Interviewer: The target is a DUF2591 domain-containing protein from Caballeronia, possibly one domain of it: MNVAQLSGAQLDYWVAKAEGLEAQVKHACGMDWCQVDVQYAGFIQYQPSENWHIAAPIMERQKYVVYPMPRVDGKLEWLAEAGLNPIFHGMFTDESPKVAICRLRVAEAFGHEVRE

The starting nanobody, numbered sequentially, is: QVQLVESGGGLVQPGGSLRLSCAASGFDSEIYDILAMGWFRQAPGQGLEAVAAIRLRLGRIYYADSVKGRFTISRDNSKNTLYLQMNSLRAEDTAVYYCAAIVLVLGTPNTIEKYWGQGTLVTVSS

Predicted starting complex, target first:
């Protein structure tokens, strides 16, 4: 799968894998959910692509540069890039800065393509 | 029609110098925003190696450890041209050198594209 196209539970799953977490994707209530195994708590929901309290520590630890860029239609997009070597790890964009951060984290760990 | 064109390659003795140029053309600012430019090289029988790069607006510069102190990347903003000054050349610097650009293609949504030049040969030999 192309990392630039990852979203939702699949993106969350690969972020969990990049972070060294035991993860699964479960289908429930008509939706897919990423869950991670937390010692003594079992599997809990894991949504770095939707949740700043998960995405922000990743960005800070990895020293990502994240900033807005306008689109021609007036909507805002966000770019995330590695602070030291952007040309090697790539640059990722999305309407959500959390999604851009997550895509960059996955690409750092696994490159621009991922496989089960 | 977007294009990156390298020039300045050639044959040089060890310890010598060369200056590579990369002219970027066709990147209409209404369509494209060049985010980063850099130099890669490929020696015979080897994989592609990143040599140096510059993040244009942020101003960050990267060098491979093998070229630090010998190579200098720079850019002429008025001519949209990227340079690589290569000093103290060694036999192991022999390679085809490629210019590359990471470009934001403006749209709804924007996309990130990488463009490559055709390459210029540098031969360091006695």
């Amino acid at each position: 799968m192309n990392v630039a196209q990852l979203s939702g539970a699949q993106l969350d799953y690969w972020v969990a894998k990049a972070e060294g977490l035991e993860a699964q994707v479960k289908h429930a209530c008509g939706m897919d959910w990423c869950q991670v195994d937390v010692q003594y708590a079992g599997f809990i929901q894991y949504q770095p692509s939707e949740n700043w309290h998960i995405a922000a520590p990743i960005m800070e630890r990895q020293k990502y540069v994240v900033y807005p860029m306008p689109r021609v239609d007036g909507k805002l997009e966000w770019l995330a890039e590695a602070g030291l070597n952007p040309i090697f790890h790539g640059m990722f964009t999305d309407e959500s800065p959390k999604v851009a951060i997550c895509r960059l984290r996955v690409a750092e760990a696994f490159g621009h393509e991922v496989r089960e | 029609q977007v294009q990156l064109v390298e020039s300045g390659g050639g044959l040089v003795q060890p310890g010598g110098s060369l200056r590579l140029s990369c002219a970027a053309s066709g990147f209409d600012s209404e369509i494209y925003d060049i985010l980063a430019m850099g130099w890669f090289r490929q020696a015979p029988g080897q994989g592609l190696e990143a040599v140096a790069a510059i993040r244009l607006r942020l101003g960050r510069i990267y060098y491979a450890d093998s070229v630090k102190g010998r190579f200098t990347i720079s850019r002429d903003n008025s001519k949209n041209t990227l340079y690589l000054q290569m000093n103290s050349l060694r036999a192991e610097d022999t390679a085809v050198y490629y210019c590359a650009a990471i470009v934001l293609v403006l749209g709804t949504p924007n996309t990130i594209e990488k463009y490559w030049g055709q390459g210029t040969l540098v031969t360091v030999s006695s």

Designer: All structures and binding effects here are predicted from modelled interfaces, not measured.

Interviewer: Binder Asp33 has no steady target contact, and Leu106 grazes target Val72. Do D33R and L106R strengthen the hold?

Designer: Yes, predicted binding improves, making this the baseline. Arg33 rests against target Met69, while Arg106 still just brushes Val72. The added packing may help, though neither substitution is tested alone.

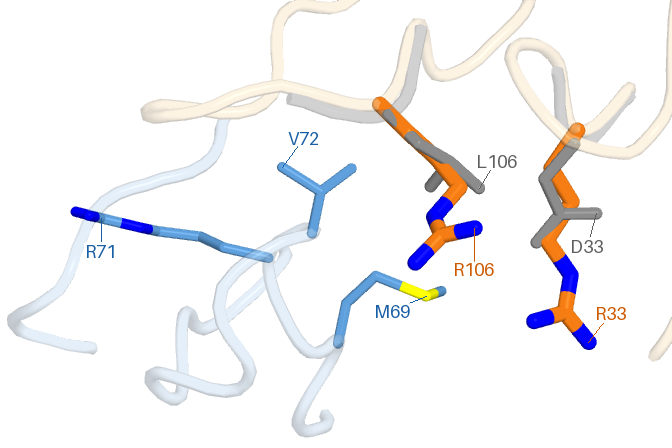
D33R and L106R near target Met69, Arg71 and Val72, with old side chains gray, new ones orange and target residues blue. The close-ups each come from a single predicted structure, whose polar contacts are dashed; the text counts only contacts that most of the models share.

Interviewer: Binder Ile102 touches target Ile87 and Met91; Asn110 hydrogen-bonds to target Glu77 and Pro70's backbone. With I102K and N110Y, is binding stronger, weaker or unchanged?

Designer: Far weaker, by prediction. No reliable pose emerges to explain why.

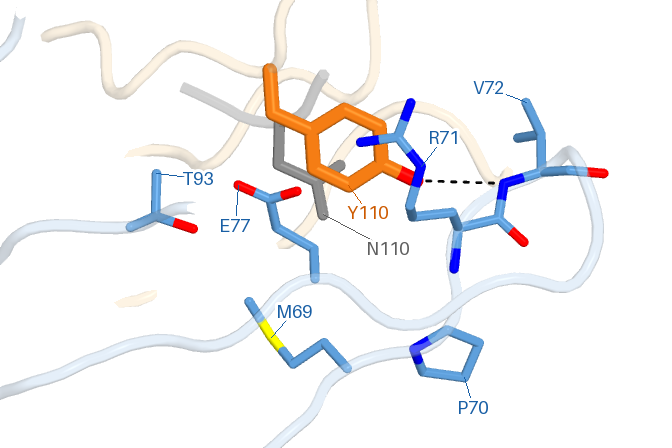
N110Y with target Met69, Pro70, Arg71 and Glu77.

Interviewer: Binder Arg57 has no steady contact, Asn110 has those same bonds, and Lys114 bonds to target Ile87's backbone. True or false: R57G, N110Y and K114M weaken binding.

Designer: True, as modelled. The pose shifts, with Tyr110 against target Met69, Arg71 and Glu77, and Met114 against target Phe88. That packing may not repay the lost hydrogen bonds to Glu77 and Ile87.

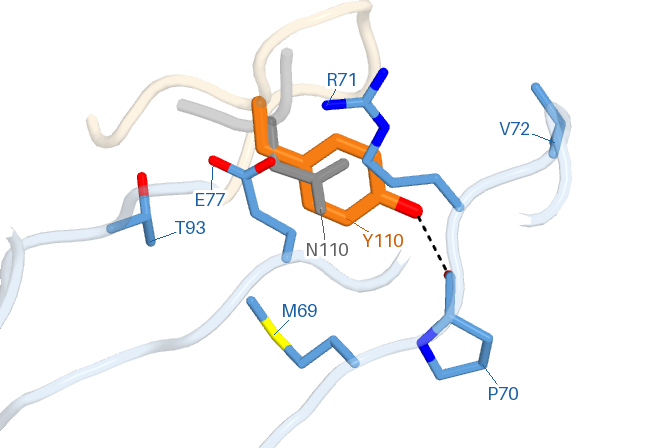
N110Y with target Met69, Pro70, Arg71 and Glu77.

Interviewer: Binder Arg55 salt-bridges target Glu81 and touches Pro86; Ile102 meets target Ile87 and Met91. Do R55T and I102K strengthen binding?

Designer: No, predicted binding stays roughly level, and the baseline stands. Thr55 keeps target Pro86, and Lys102 keeps target Ile87. New packing elsewhere, on target Val65, Tyr67 and Phe92, may offset the lost salt bridge.

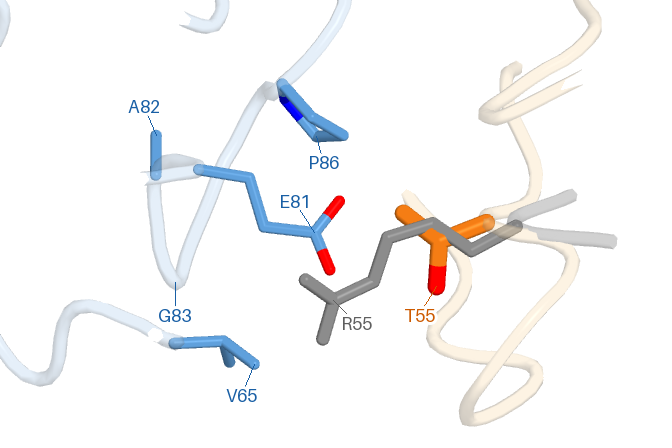
R55T with target Glu81, Gly83 and Pro86.

Interviewer: Now R55T removes that salt bridge while R57G replaces an arginine without steady contacts. Stronger, weaker or unchanged?

Designer: Stronger in the prediction, so both join the baseline. Thr55 touches target Pro86, and binder Arg60 gains a bond to target Ala82's backbone. Shedding two bulky, positive side chains may let CDR2 settle better.

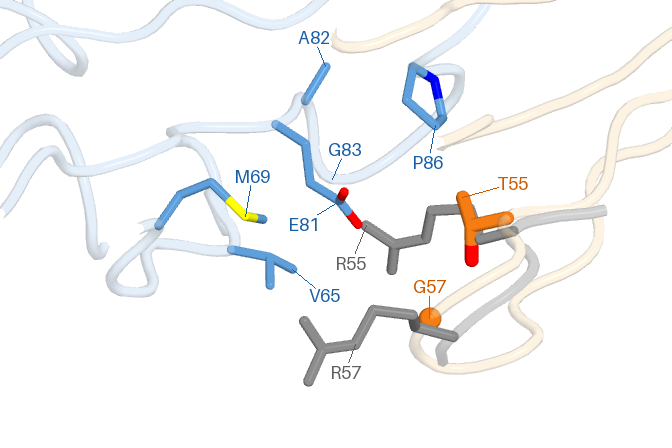
R55T and R57G with target Glu81, Ala82 and Pro86.

Interviewer: Binder Ile102 still meets target Ile87 and Met91, and Ile112 touches target Thr93. True or false: I102K with I112L binds less well.

Designer: True, computed binding falls. Lys102 bonds to target Ile87's backbone, and Leu112 spreads across target Met91, Phe92 and Thr93. Binder Lys114 loses its own bond to Ile87, so the new charge may bring too little in return.

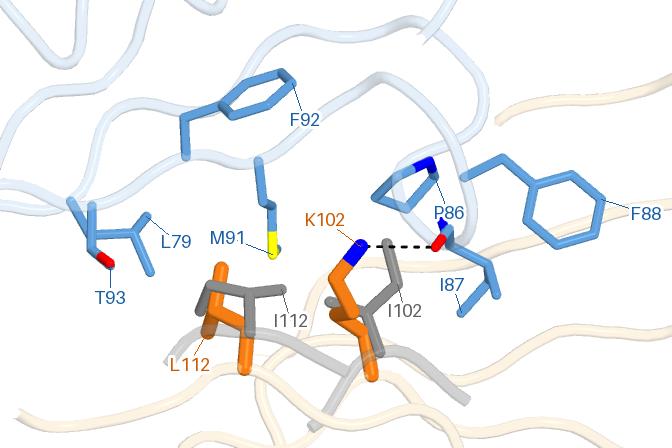
I102K and I112L with target Ile87, Met91, Phe92 and Thr93.

Interviewer: In CDR3, Arg106 grazes target Val72, Gly107 bonds to it backbone to backbone, and Thr108 lies against target Arg71 through Asp73. Do R106S, G107A and T108I tighten the hold?

Designer: No, binding is predicted to weaken. None of the three keeps steady contact, and binder Asn110 loses its bonds to the target's Met69 and Pro70 backbone, suggesting that the loop tip lifts away.

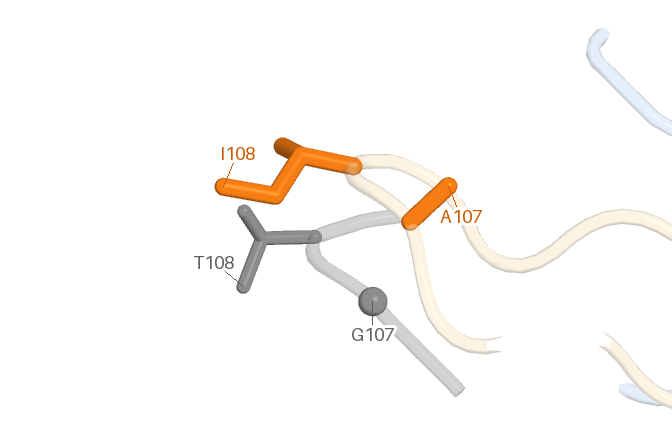
G107A and T108I, with the old binder laid onto the new pose and no target residue close enough to draw.

Interviewer: Binder Asn110 bonds to target Met69, Pro70 and Glu77, and Lys114 to target Ile87. Where do N110Y and K114M fall: stronger, weaker or unchanged?

Designer: Weaker, as computed. In a shifted pose, Tyr110 bonds to target Asp73's backbone and Met114 touches target Phe88. Binder Phe40 and Ile102 both leave target Ile87, which may compound the loss of the old bonds.

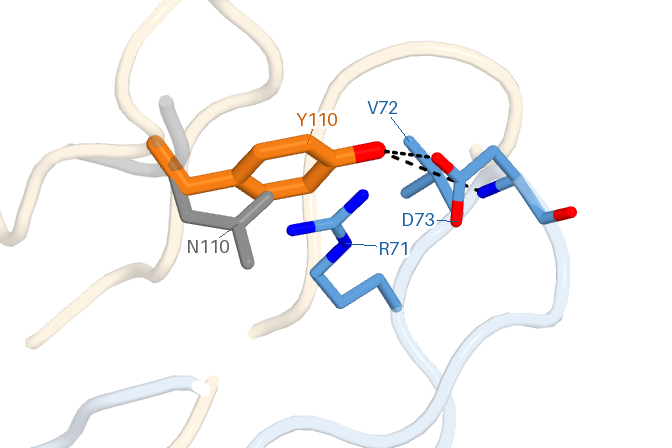
N110Y with target Arg71, Val72 and Asp73, the old binder laid onto the new pose.

Interviewer: Binder Asn110 has those same bonds, Ile102 touches target Ile87 and Met91, and Ile112 touches target Thr93. True or false: I102K, N110Y and I112L together weaken binding.

Designer: False; predicted binding is far stronger, and this becomes the baseline. The pose shifts. Lys102 bonds to the backbone of target Pro86, Ile87, Phe88 and Met91, whose carbonyl oxygens probably accommodate its charge. Tyr110 lies against target Arg71 and bonds to Asp73's side chain and backbone, while Leu112 covers target Phe92 and Thr93.

Only N110Y separates this from round six, so tyrosine helps here despite appearing in earlier losses. The substitutions seem to cooperate in a pose that satisfies the lysine.

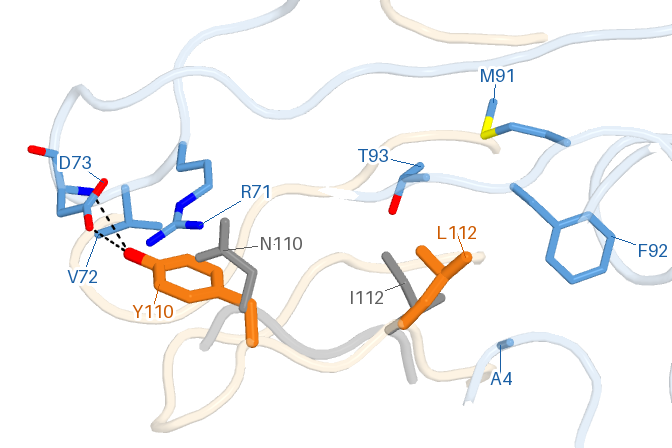
N110Y and I112L with target Arg71, Asp73, Phe92 and Thr93, the old binder laid onto the new pose.

Interviewer: Binder Leu35 sits against target Met69, Leu79 and Met91; Tyr110 holds target Arg71 and Asp73. Do L35I and Y110G strengthen binding?

Designer: No, modelled binding drops sharply. Ile35 keeps the same partners, but Gly110 has no steady contact. Losing tyrosine's ring and hydrogen bonds is the likelier cause, though it isn't isolated.

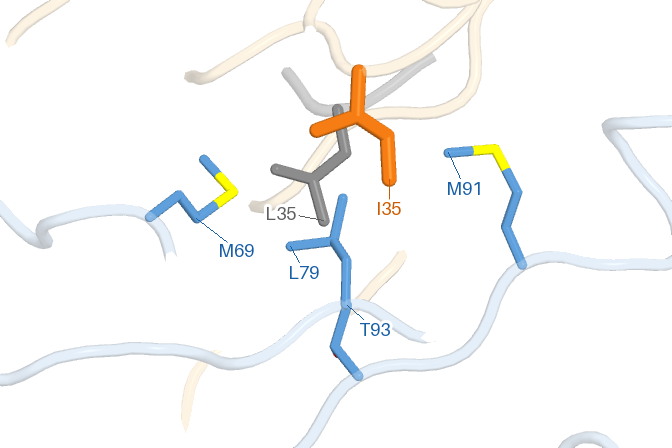
L35I with target Met69, Leu79 and Met91.

Interviewer: Binder Thr55 touches target Glu81, Pro86 and Met91, and Tyr110 still holds target Arg71 and Asp73. Sort T55N with Y110N: stronger, weaker or unchanged?

Designer: Much weaker, by prediction. Asn55 bonds to target Glu81, and Asn110 regains target Met69, Pro70 and Glu77. But the pose shifts and contacts with target Asn85, Pro86 and Phe88 are lost, perhaps because tyrosine supported that arrangement.

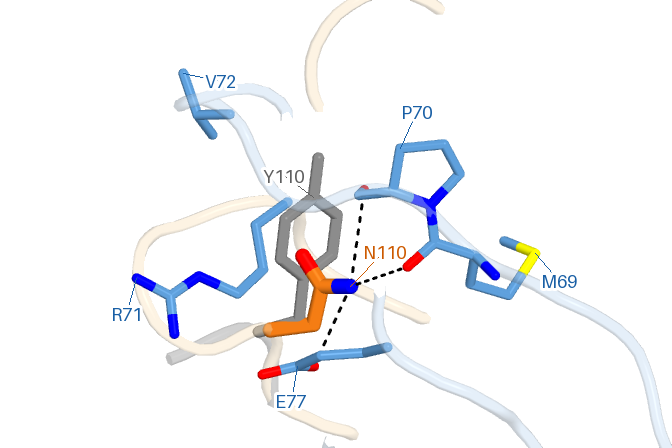
Y110N with target Met69, Pro70 and Glu77, the old binder laid onto the new pose.

Interviewer: Binder Thr55 has those same partners, and Lys114 leans on target Ile87 and Phe88. True or false: T55V with K114F binds less well.

Designer: True, expected binding is far weaker. Both remove polar groups, but without a dependable pose the cause is unclear.

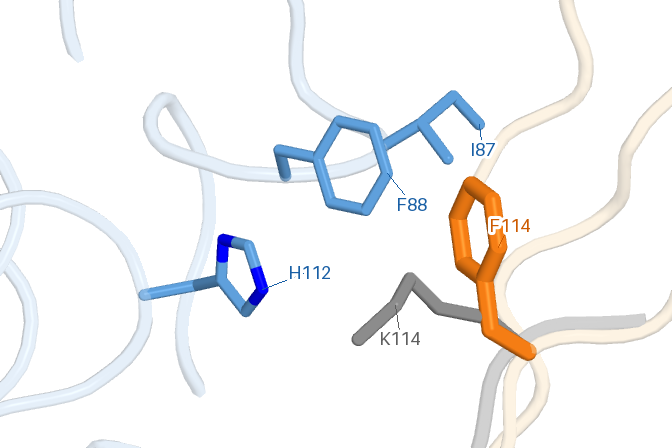
K114F with target Ile87, Phe88 and His112, the variant laid onto the earlier pose.

Interviewer: Binder Ile31 skims target Val72, and Met37 skims target Ile87. Do I31W and M37V improve the hold?

Designer: No, predicted binding falls steeply. Trp31 only grazes Val72, and Val37 grazes target Phe88. Binder Leu48 and Ala50 lose target Phe88 and Asn85, suggesting an indirect effect that the local contacts don't explain.

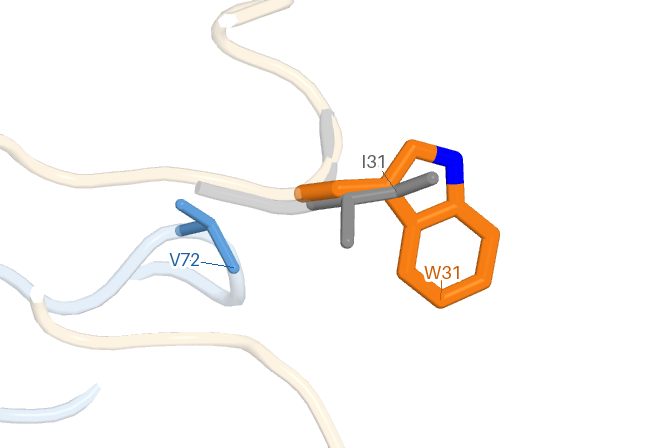
I31W with target Val72.

Interviewer: Binder Leu35 meets target Met69, Leu79 and Met91, Ala100 brushes target Ile87, and Leu112 covers target Phe92 and Thr93. L35V, A100D and L112R: stronger, weaker or unchanged?

Designer: Far weaker, as modelled, with no trustworthy pose. Shortening one hydrophobic side chain and adding charges near nonpolar surface could each contribute.

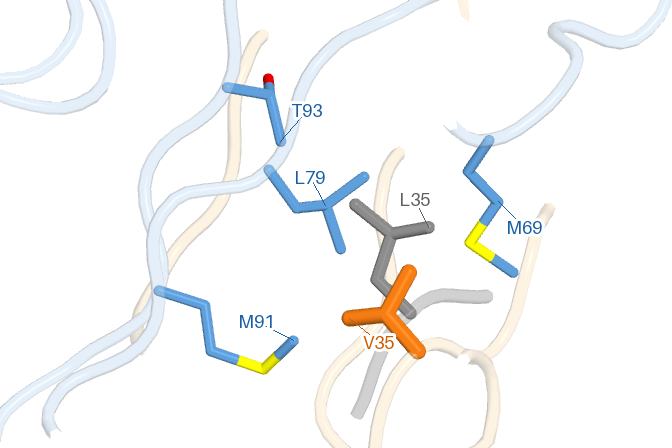
L35V with target Met69, Leu79 and Met91.

Interviewer: Binder Leu58 touches target Tyr67, and Lys114 touches target Ile87 and Phe88. True or false: L58Y and K114P weaken binding.

Designer: True, the predicted loss is large. The pose is too uncertain to interpret, though proline might distort CDR3 or tyrosine might crowd the interface.

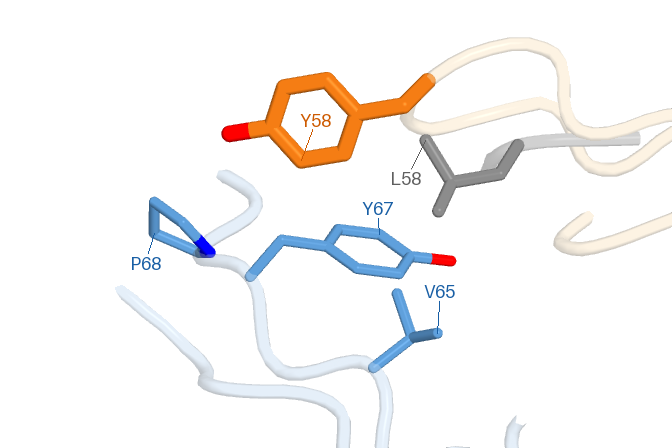
L58Y with target Val65, Tyr67 and Pro68.

Interviewer: Which design is best overall?

Designer: Round nine's, predicted to bind far better than the start, with a confidently modelled interface. It carries D33R, R55T, R57G, I102K, L106R, N110Y and I112L: QVQLVESGGGLVQPGGSLRLSCAASGFDSEIYRILAMGWFRQAPGQGLEAVAAITLGLGRIYYADSVKGRFTISRDNSKNTLYLQMNSLRAEDTAVYYCAAKVLVRGTPYTLEKYWGQGTLVTVSS

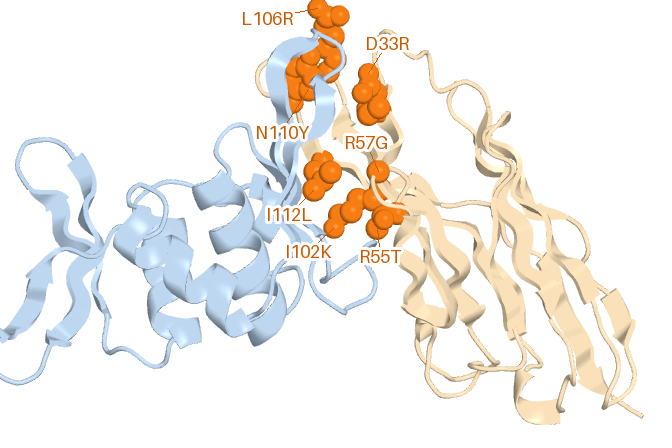
The final complex, target pale blue and binder pale orange, with side chains that differ from the start as orange spheres.

Interviewer: What does this target want from a binder?

Designer: The predictions favor a CDR3 combination: lysine at 102 donating hydrogen bonds to the target backbone around Ile87, tyrosine at 110 engaging target Arg71 and Asp73, and leucine at 112 against target Phe92 and Thr93.

Around these, they favor hydrophobic cover, with binder Leu35 on target Met69, Leu79 and Met91, and framework Phe40, Leu48 and Trp116 around target Phe88. In CDR2, small residues at 55 and 57 accompany Arg60, which salt-bridges target Glu81, and Tyr62, which lines target Gly83 through Pro86.

They argue against splitting the CDR3 combination. Variants that replace binder Lys114, rework the loop tip at 106 to 108, alter Ile31 and Met37, or put charges at 100 and 112 also fare worse, though these grouped substitutions leave individual blame uncertain.